# Reading the interface of a minibinder for an OmpR/PhoB-type domain

The target is an OmpR/PhoB-type domain-containing protein from an Actinomycetota bacterium, and the binder has 68 residues. Every structure here is a computer model, and every outcome is a prediction drawn from those models rather than a measurement.

Target sequence: MTGPRHGLTVTETAVLEVLRRCAGRVVGRATINREAGLDHCTERRCDSAIVSLRRVLGPDSIITVRRRGWMLTGAGAELAGELFGPRPAGADAPR

Starting design: PSKRERVLAVFKKYPEEGKEYFSFLLENMKKHGLDPKNPDHFLEMVSLVIGTMEFDELEDEIEKVLNQ

The binder's second and third helices lie against the target helix bearing D47, S48, V51, S52, R54 and R55. The following binder loop makes backbone hydrogen bonds to target R29, R54, T64 and W70, and acidic residues in the fourth helix pair with target R66 and R67.

Each mutant is built on the running best, initially the starting design, and compared with it. Residues belong to the binder unless labelled as the target's.

## F24Q, E44K and L48H

F24, in helix 2, rests on target R44, D47, S48 and V51. In helix 3, E44 forms a salt bridge with target R55, and L48 lies against target R54, R55 and P59. What happens with polar replacements and a reversed charge?

Result: The mutant ranks far lower, and its placement is uncertain. Lost hydrophobic packing and a lysine facing an arginine are both plausible causes.

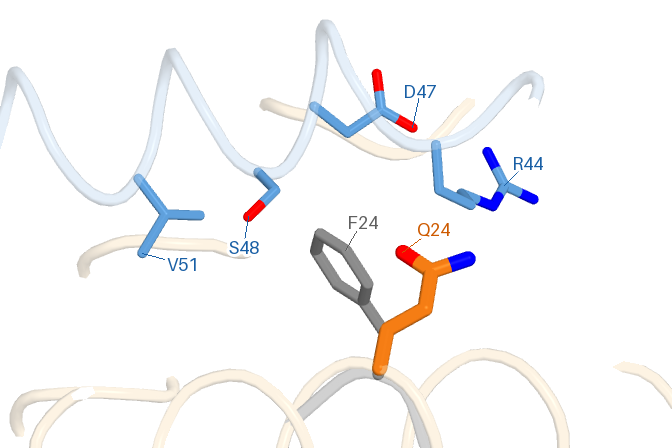
F24Q overlaid on the earlier pose near target R44, D47, S48 and V51, with the old side chain gray, the new one orange and target residues blue. The close-ups each come from a single predicted structure, whose polar contacts are dashed; some don't hold up in repeat predictions, and the text doesn't count them.

## L48F

Besides its packing, L48 hydrogen-bonds to target R54 through the backbone. How does an aromatic ring fare here?

Result: It is predicted to bind worse. F48 keeps the same contacts, but L34 and E44 both lose target R55, suggesting that the ring disturbs its neighbours.

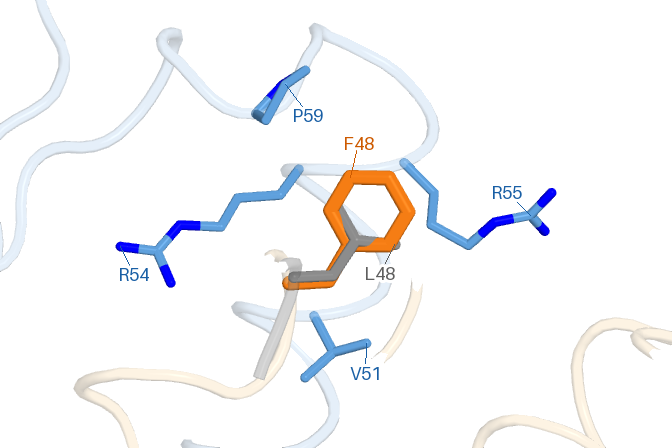
L48F with target V51, R54, R55 and P59.

## E20D, N28T and K31R

Along helix 2, E20 pairs with target R44, N28 touches target S48 and V51, and K31 reaches target E12, S48 and S52. What do chemically similar replacements do?

Result: This mutant ranks lower. The pose shifts, D20 and T28 make no lasting contact, and R31 retains only the bond to target S48. Side-chain length and shape probably matter alongside chemistry.

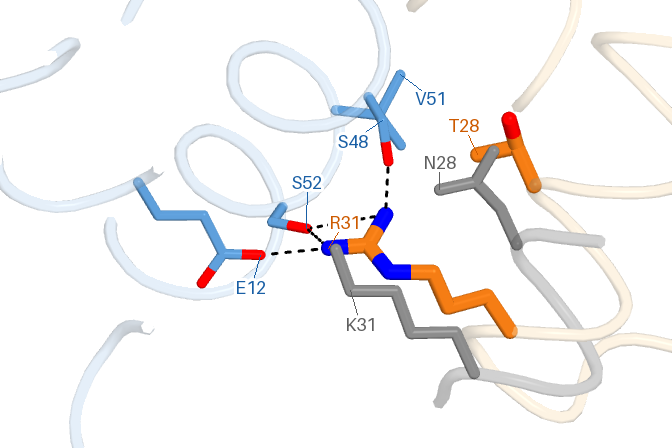
K31R and N28T with target E12, S48, V51 and S52.

## M53E

M53, in the loop, only grazes target R44 and D47. What does a negative charge bring?

Result: The ranking is essentially unchanged, so methionine stays. E53 pairs with target R44, but E20 loses that salt bridge, and N28 and K31 lose their bonds to target S48. Gains and losses may cancel.

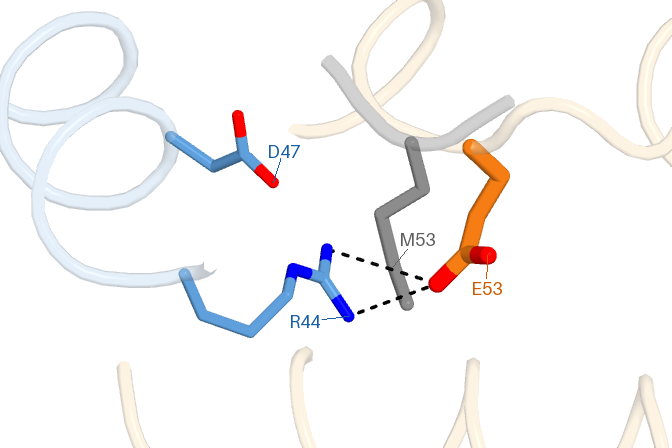
M53E with target R44 and D47.

## F24M and M45L

F24 and helix 3's M45 both lean on target V51. Are other hydrophobic residues interchangeable with them?

Result: Predicted binding is far worse, with no reliable pose. This patch may need particular shapes, though neither substitution can be blamed alone.

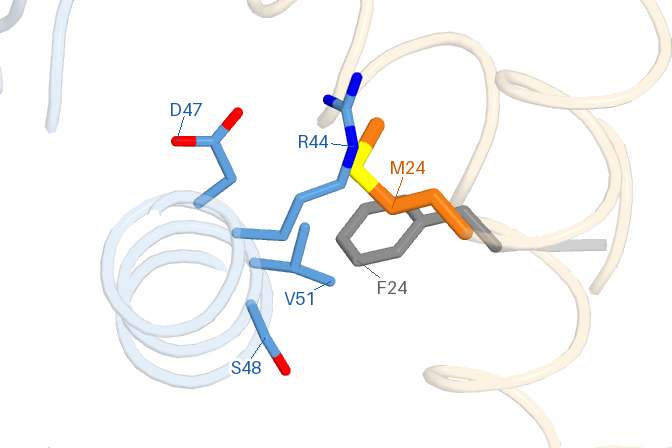
F24M with target R44, D47, S48 and V51.

## I50Q

The loop's I50 contacts target R54 through a backbone hydrogen bond. What if its side chain becomes polar?

Result: The mutant ranks higher and becomes the running best. Q50 keeps the bond, M53 gains a backbone bond to target R44, and G51 loses one to target W70. The benefit may be indirect, through how the loop settles.

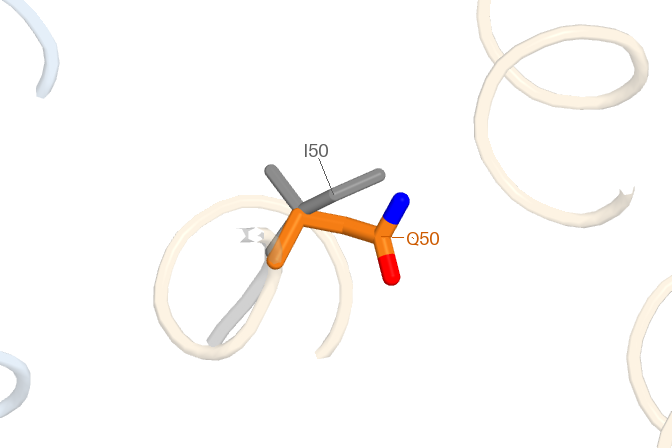
I50Q, with no target residue near enough to draw.

## M53F

M53 now packs against target R44 as well as bonding to it. How does phenylalanine compare?

Result: It is predicted to bind worse. F53 still packs there but lacks the backbone bond, and N28 and K31 let go of target S48. The rigid ring may unsettle the loop's fit.

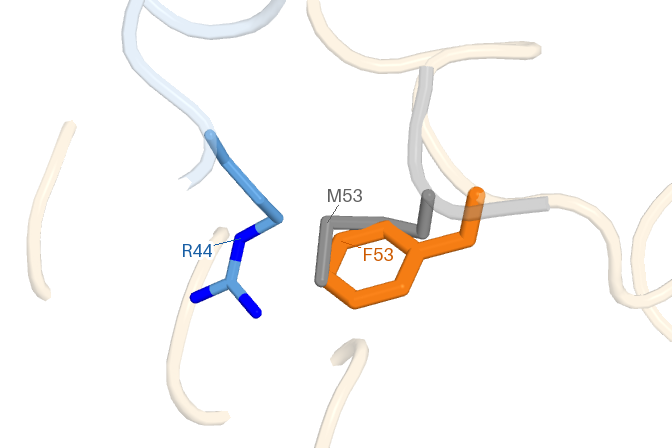
M53F with target R44.

## K31L

K31 forms a salt bridge with target E12 and hydrogen bonds with target S48 and S52. What does leucine do in its place?

Result: The ranking drops. L31 merely brushes target S48. Lacking lysine's charged tip, it cannot serve these polar partners, which probably explains the decline.

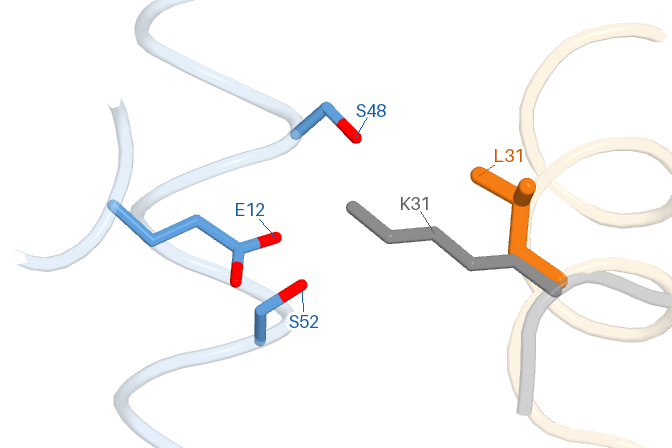
K31L with target E12, S48 and S52.

## V49M

V49, in helix 3, scarcely reaches target V51. Does a longer side chain make a difference?

Result: Predicted binding is about the same, and valine stays. M49 packs on target V51, but F24 loses that contact and N28 its bond to target S48, an apparently even trade.

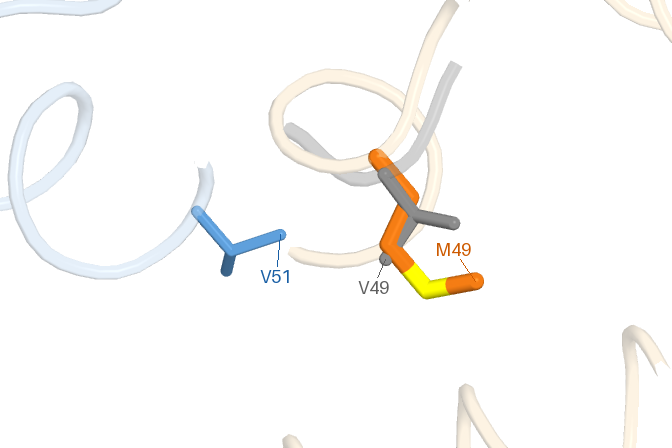
V49M with target V51.

## E20G, H32Q and E54Q

E20 pairs with target R44 while sitting near the like-charged target E43. Helix 2's H32 touches target S52 and R55, and the loop's E54 pairs with target R29. How do three neutral replacements fare?

Result: They rank far lower. Q32 adds hydrogen bonds to target R55, but both salt bridges vanish, as does the bond from M53 to target R44. Glycine may also weaken helix 2, and the causes cannot be separated.

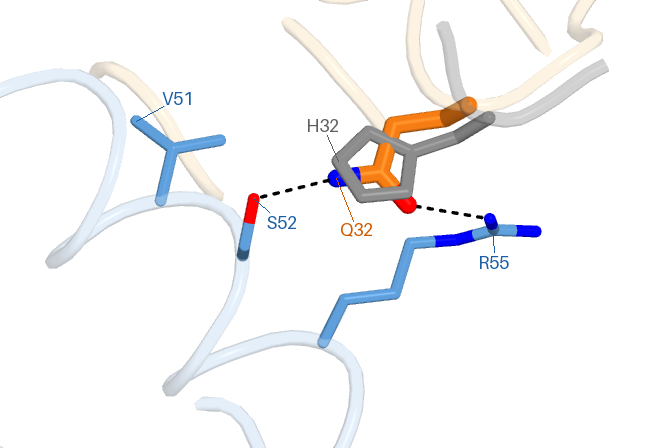
H32Q with target V51, S52 and R55.

## H32Y, G51Y and T52K

H32 hydrogen-bonds to target S52. In the loop, G51 skims target T64 and W70, while T52 packs on target D47 and I50 and bonds to target R29 through the backbone. What do larger residues do?

Result: The mutant is predicted to bind far worse, and the model cannot place it confidently. Crowding at the loop, or a lysine among target arginines, could be responsible.

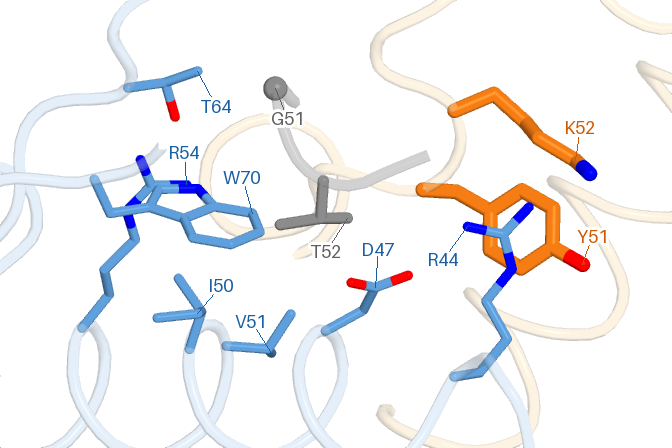
T52K and G51Y overlaid on the earlier pose near target R44, D47, I50, V51, R54, T64 and W70.

## L48I, M53K and E54K

L48, M53 and E54 contact target R54, R44 and R29 respectively. What follows from a branched isomer and two lysines?

Result: The ranking falls steeply, and no dependable pose emerges. Repulsion from the arginines is a likely contributor, although isoleucine's shape may also matter.

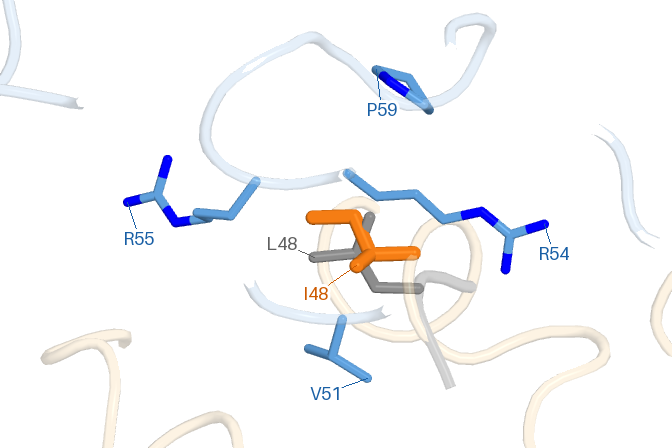
L48I with target V51, R54, R55 and P59.

## F11M and T52V

F11, in helix 1, makes no lasting target contact, while T52 sits on target D47 and I50. What happens with methionine at one and a methyl replacing the hydroxyl at the other?

Result: Predicted binding is better, and both substitutions carry forward. V52 keeps threonine's contacts and adds target V51, while M11 stays off the interface. Better hydrophobic packing is plausible, though valine is not tested alone.

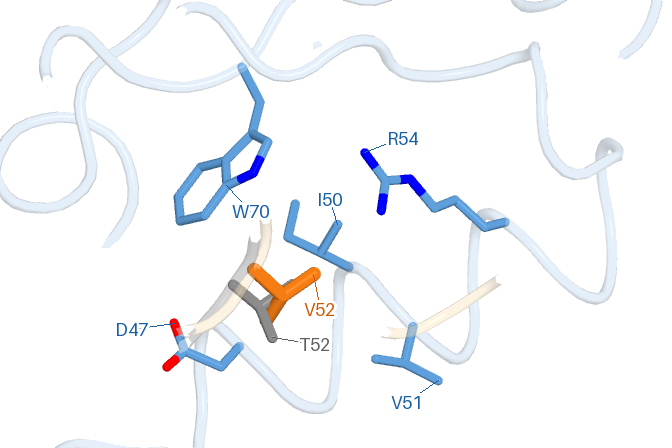
T52V with target D47, I50, V51, R54 and W70.

## F24M, E27Q and Q50S

F24 spans target R44, D47, S48 and V51, nearby E27 has no stable partner, and Q50 bonds to target R54 through the backbone. How does this combination do?

Result: It ranks far lower. S50 keeps its bond and Q27 grazes target S48, but M24 covers only target D47 and S48, and M45 loses target V51. Losing the ring is the leading suspect, though unproven.

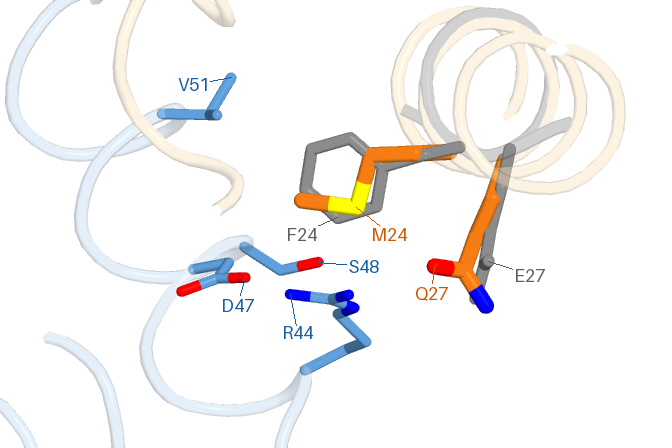
F24M and E27Q with target R44, D47, S48 and V51.

## R4M, V49M and E54G

R4, in helix 1, has no persistent target contact, V49 lightly touches target V51 and R54, and E54 pairs with target R29. What comes of two methionines and a glycine?

Result: The mutant ranks higher and is the new running best. M4 and G54 have no steady partners, and M49 only brushes the same residues. The contacts do not explain the gain, but the salt bridge to target R29 is evidently dispensable here.

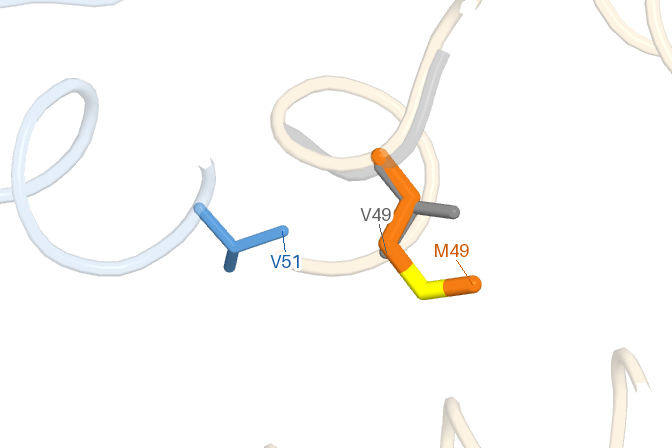
V49M with target V51.

## H32E

H32 bonds to target S52 and packs against target R55. How does an acid fare beside that arginine?

Result: The ranking holds level, so histidine stays. E32 gains a salt bridge to target R55 but lies near target E12, where repulsion may offset the attraction.

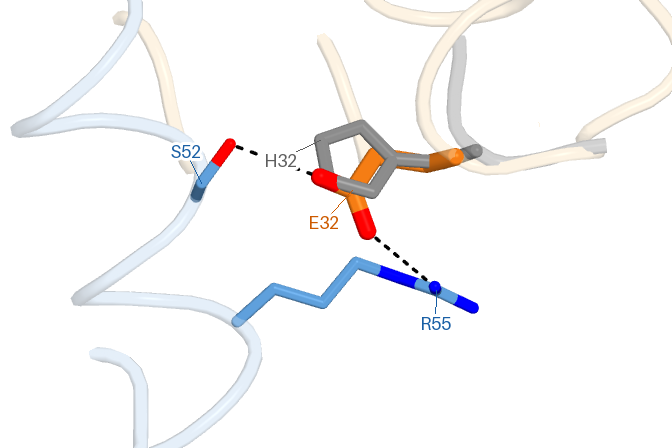
H32E with target S52 and R55.

## M53D

M53 still holds target R44 by packing and a backbone bond. What does a short acid do?

Result: It is predicted to bind far worse. D53 pairs with target R29 instead, V52 loses its backbone bond to that arginine, and F24 and L48 lose some packing. Unlike the longer glutamate earlier, aspartate seems to pull the loop out of position.

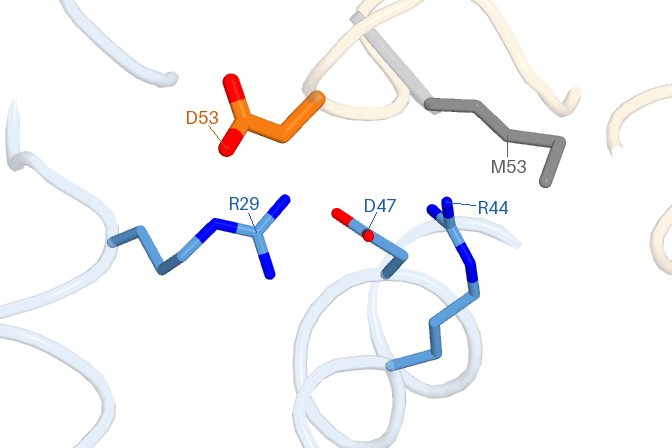
M53D with target R29, R44 and D47.

## E44V and V52I

E44 pairs with target R55, and V52 packs on target D47, I50 and V51. What does more hydrophobic character at both sites do?

Result: The mutant ranks lower. I52 additionally reaches target R54, but V44 has no lasting contact. The lost salt bridge may outweigh the extra packing, or isoleucine may be too large.

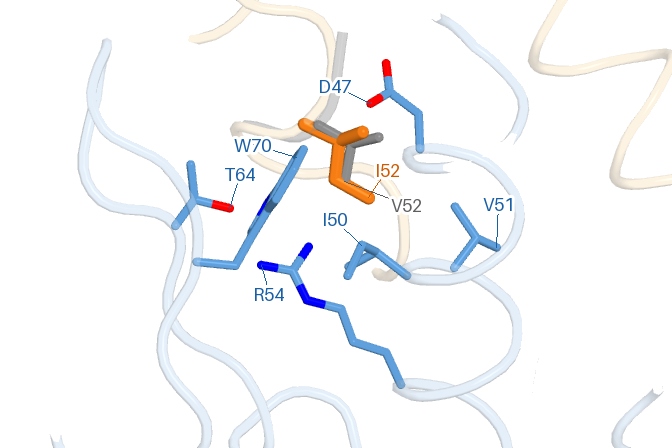
V52I with target D47, I50, V51, R54, T64 and W70.

## What this target wants from a binder

The best design carries R4M, F11M, V49M, I50Q, T52V and E54G. It ranks far higher than the start, and its interface is modelled with confidence.

Final design: PSKMERVLAVMKKYPEEGKEYFSFLLENMKKHGLDPKNPDHFLEMVSLMQGVMGFDELEDEIEKVLNQ

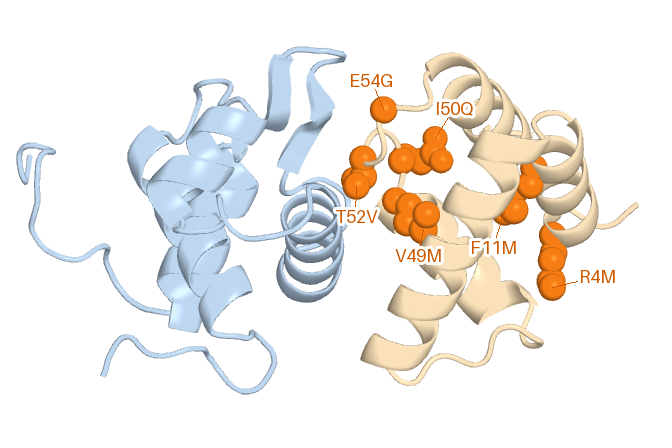
The final complex, with the target pale blue, the binder pale orange and side chains that differ from the start as orange spheres.

The predictions favor hydrophobic cover around target V51, from an aromatic F24, M45 and a compact V52, with leucine at 48 against target R54, R55 and P59. Around this patch they favor polar residues with enough reach: K31 for target E12, S48 and S52, N28 for target S48, and histidine or glutamate at 32. Acidic E20 and E44 meet target R44 and R55, while D56 and D60, never varied, serve target R66 and R67. In the loop, Q50, V52 and M53 supply backbone bonds to target R54, R29 and R44.

The predictions disfavor leucine at 31, phenylalanine at 48 or 53, and aspartate at 53. Less certainly, because they come only in combinations, they disfavor replacing F24, removing the acids at 20 and 44, and putting lysines or extra bulk in the loop. A new salt bridge is worth judging by what it displaces, since none of those added at 32 or 53 improves predicted binding.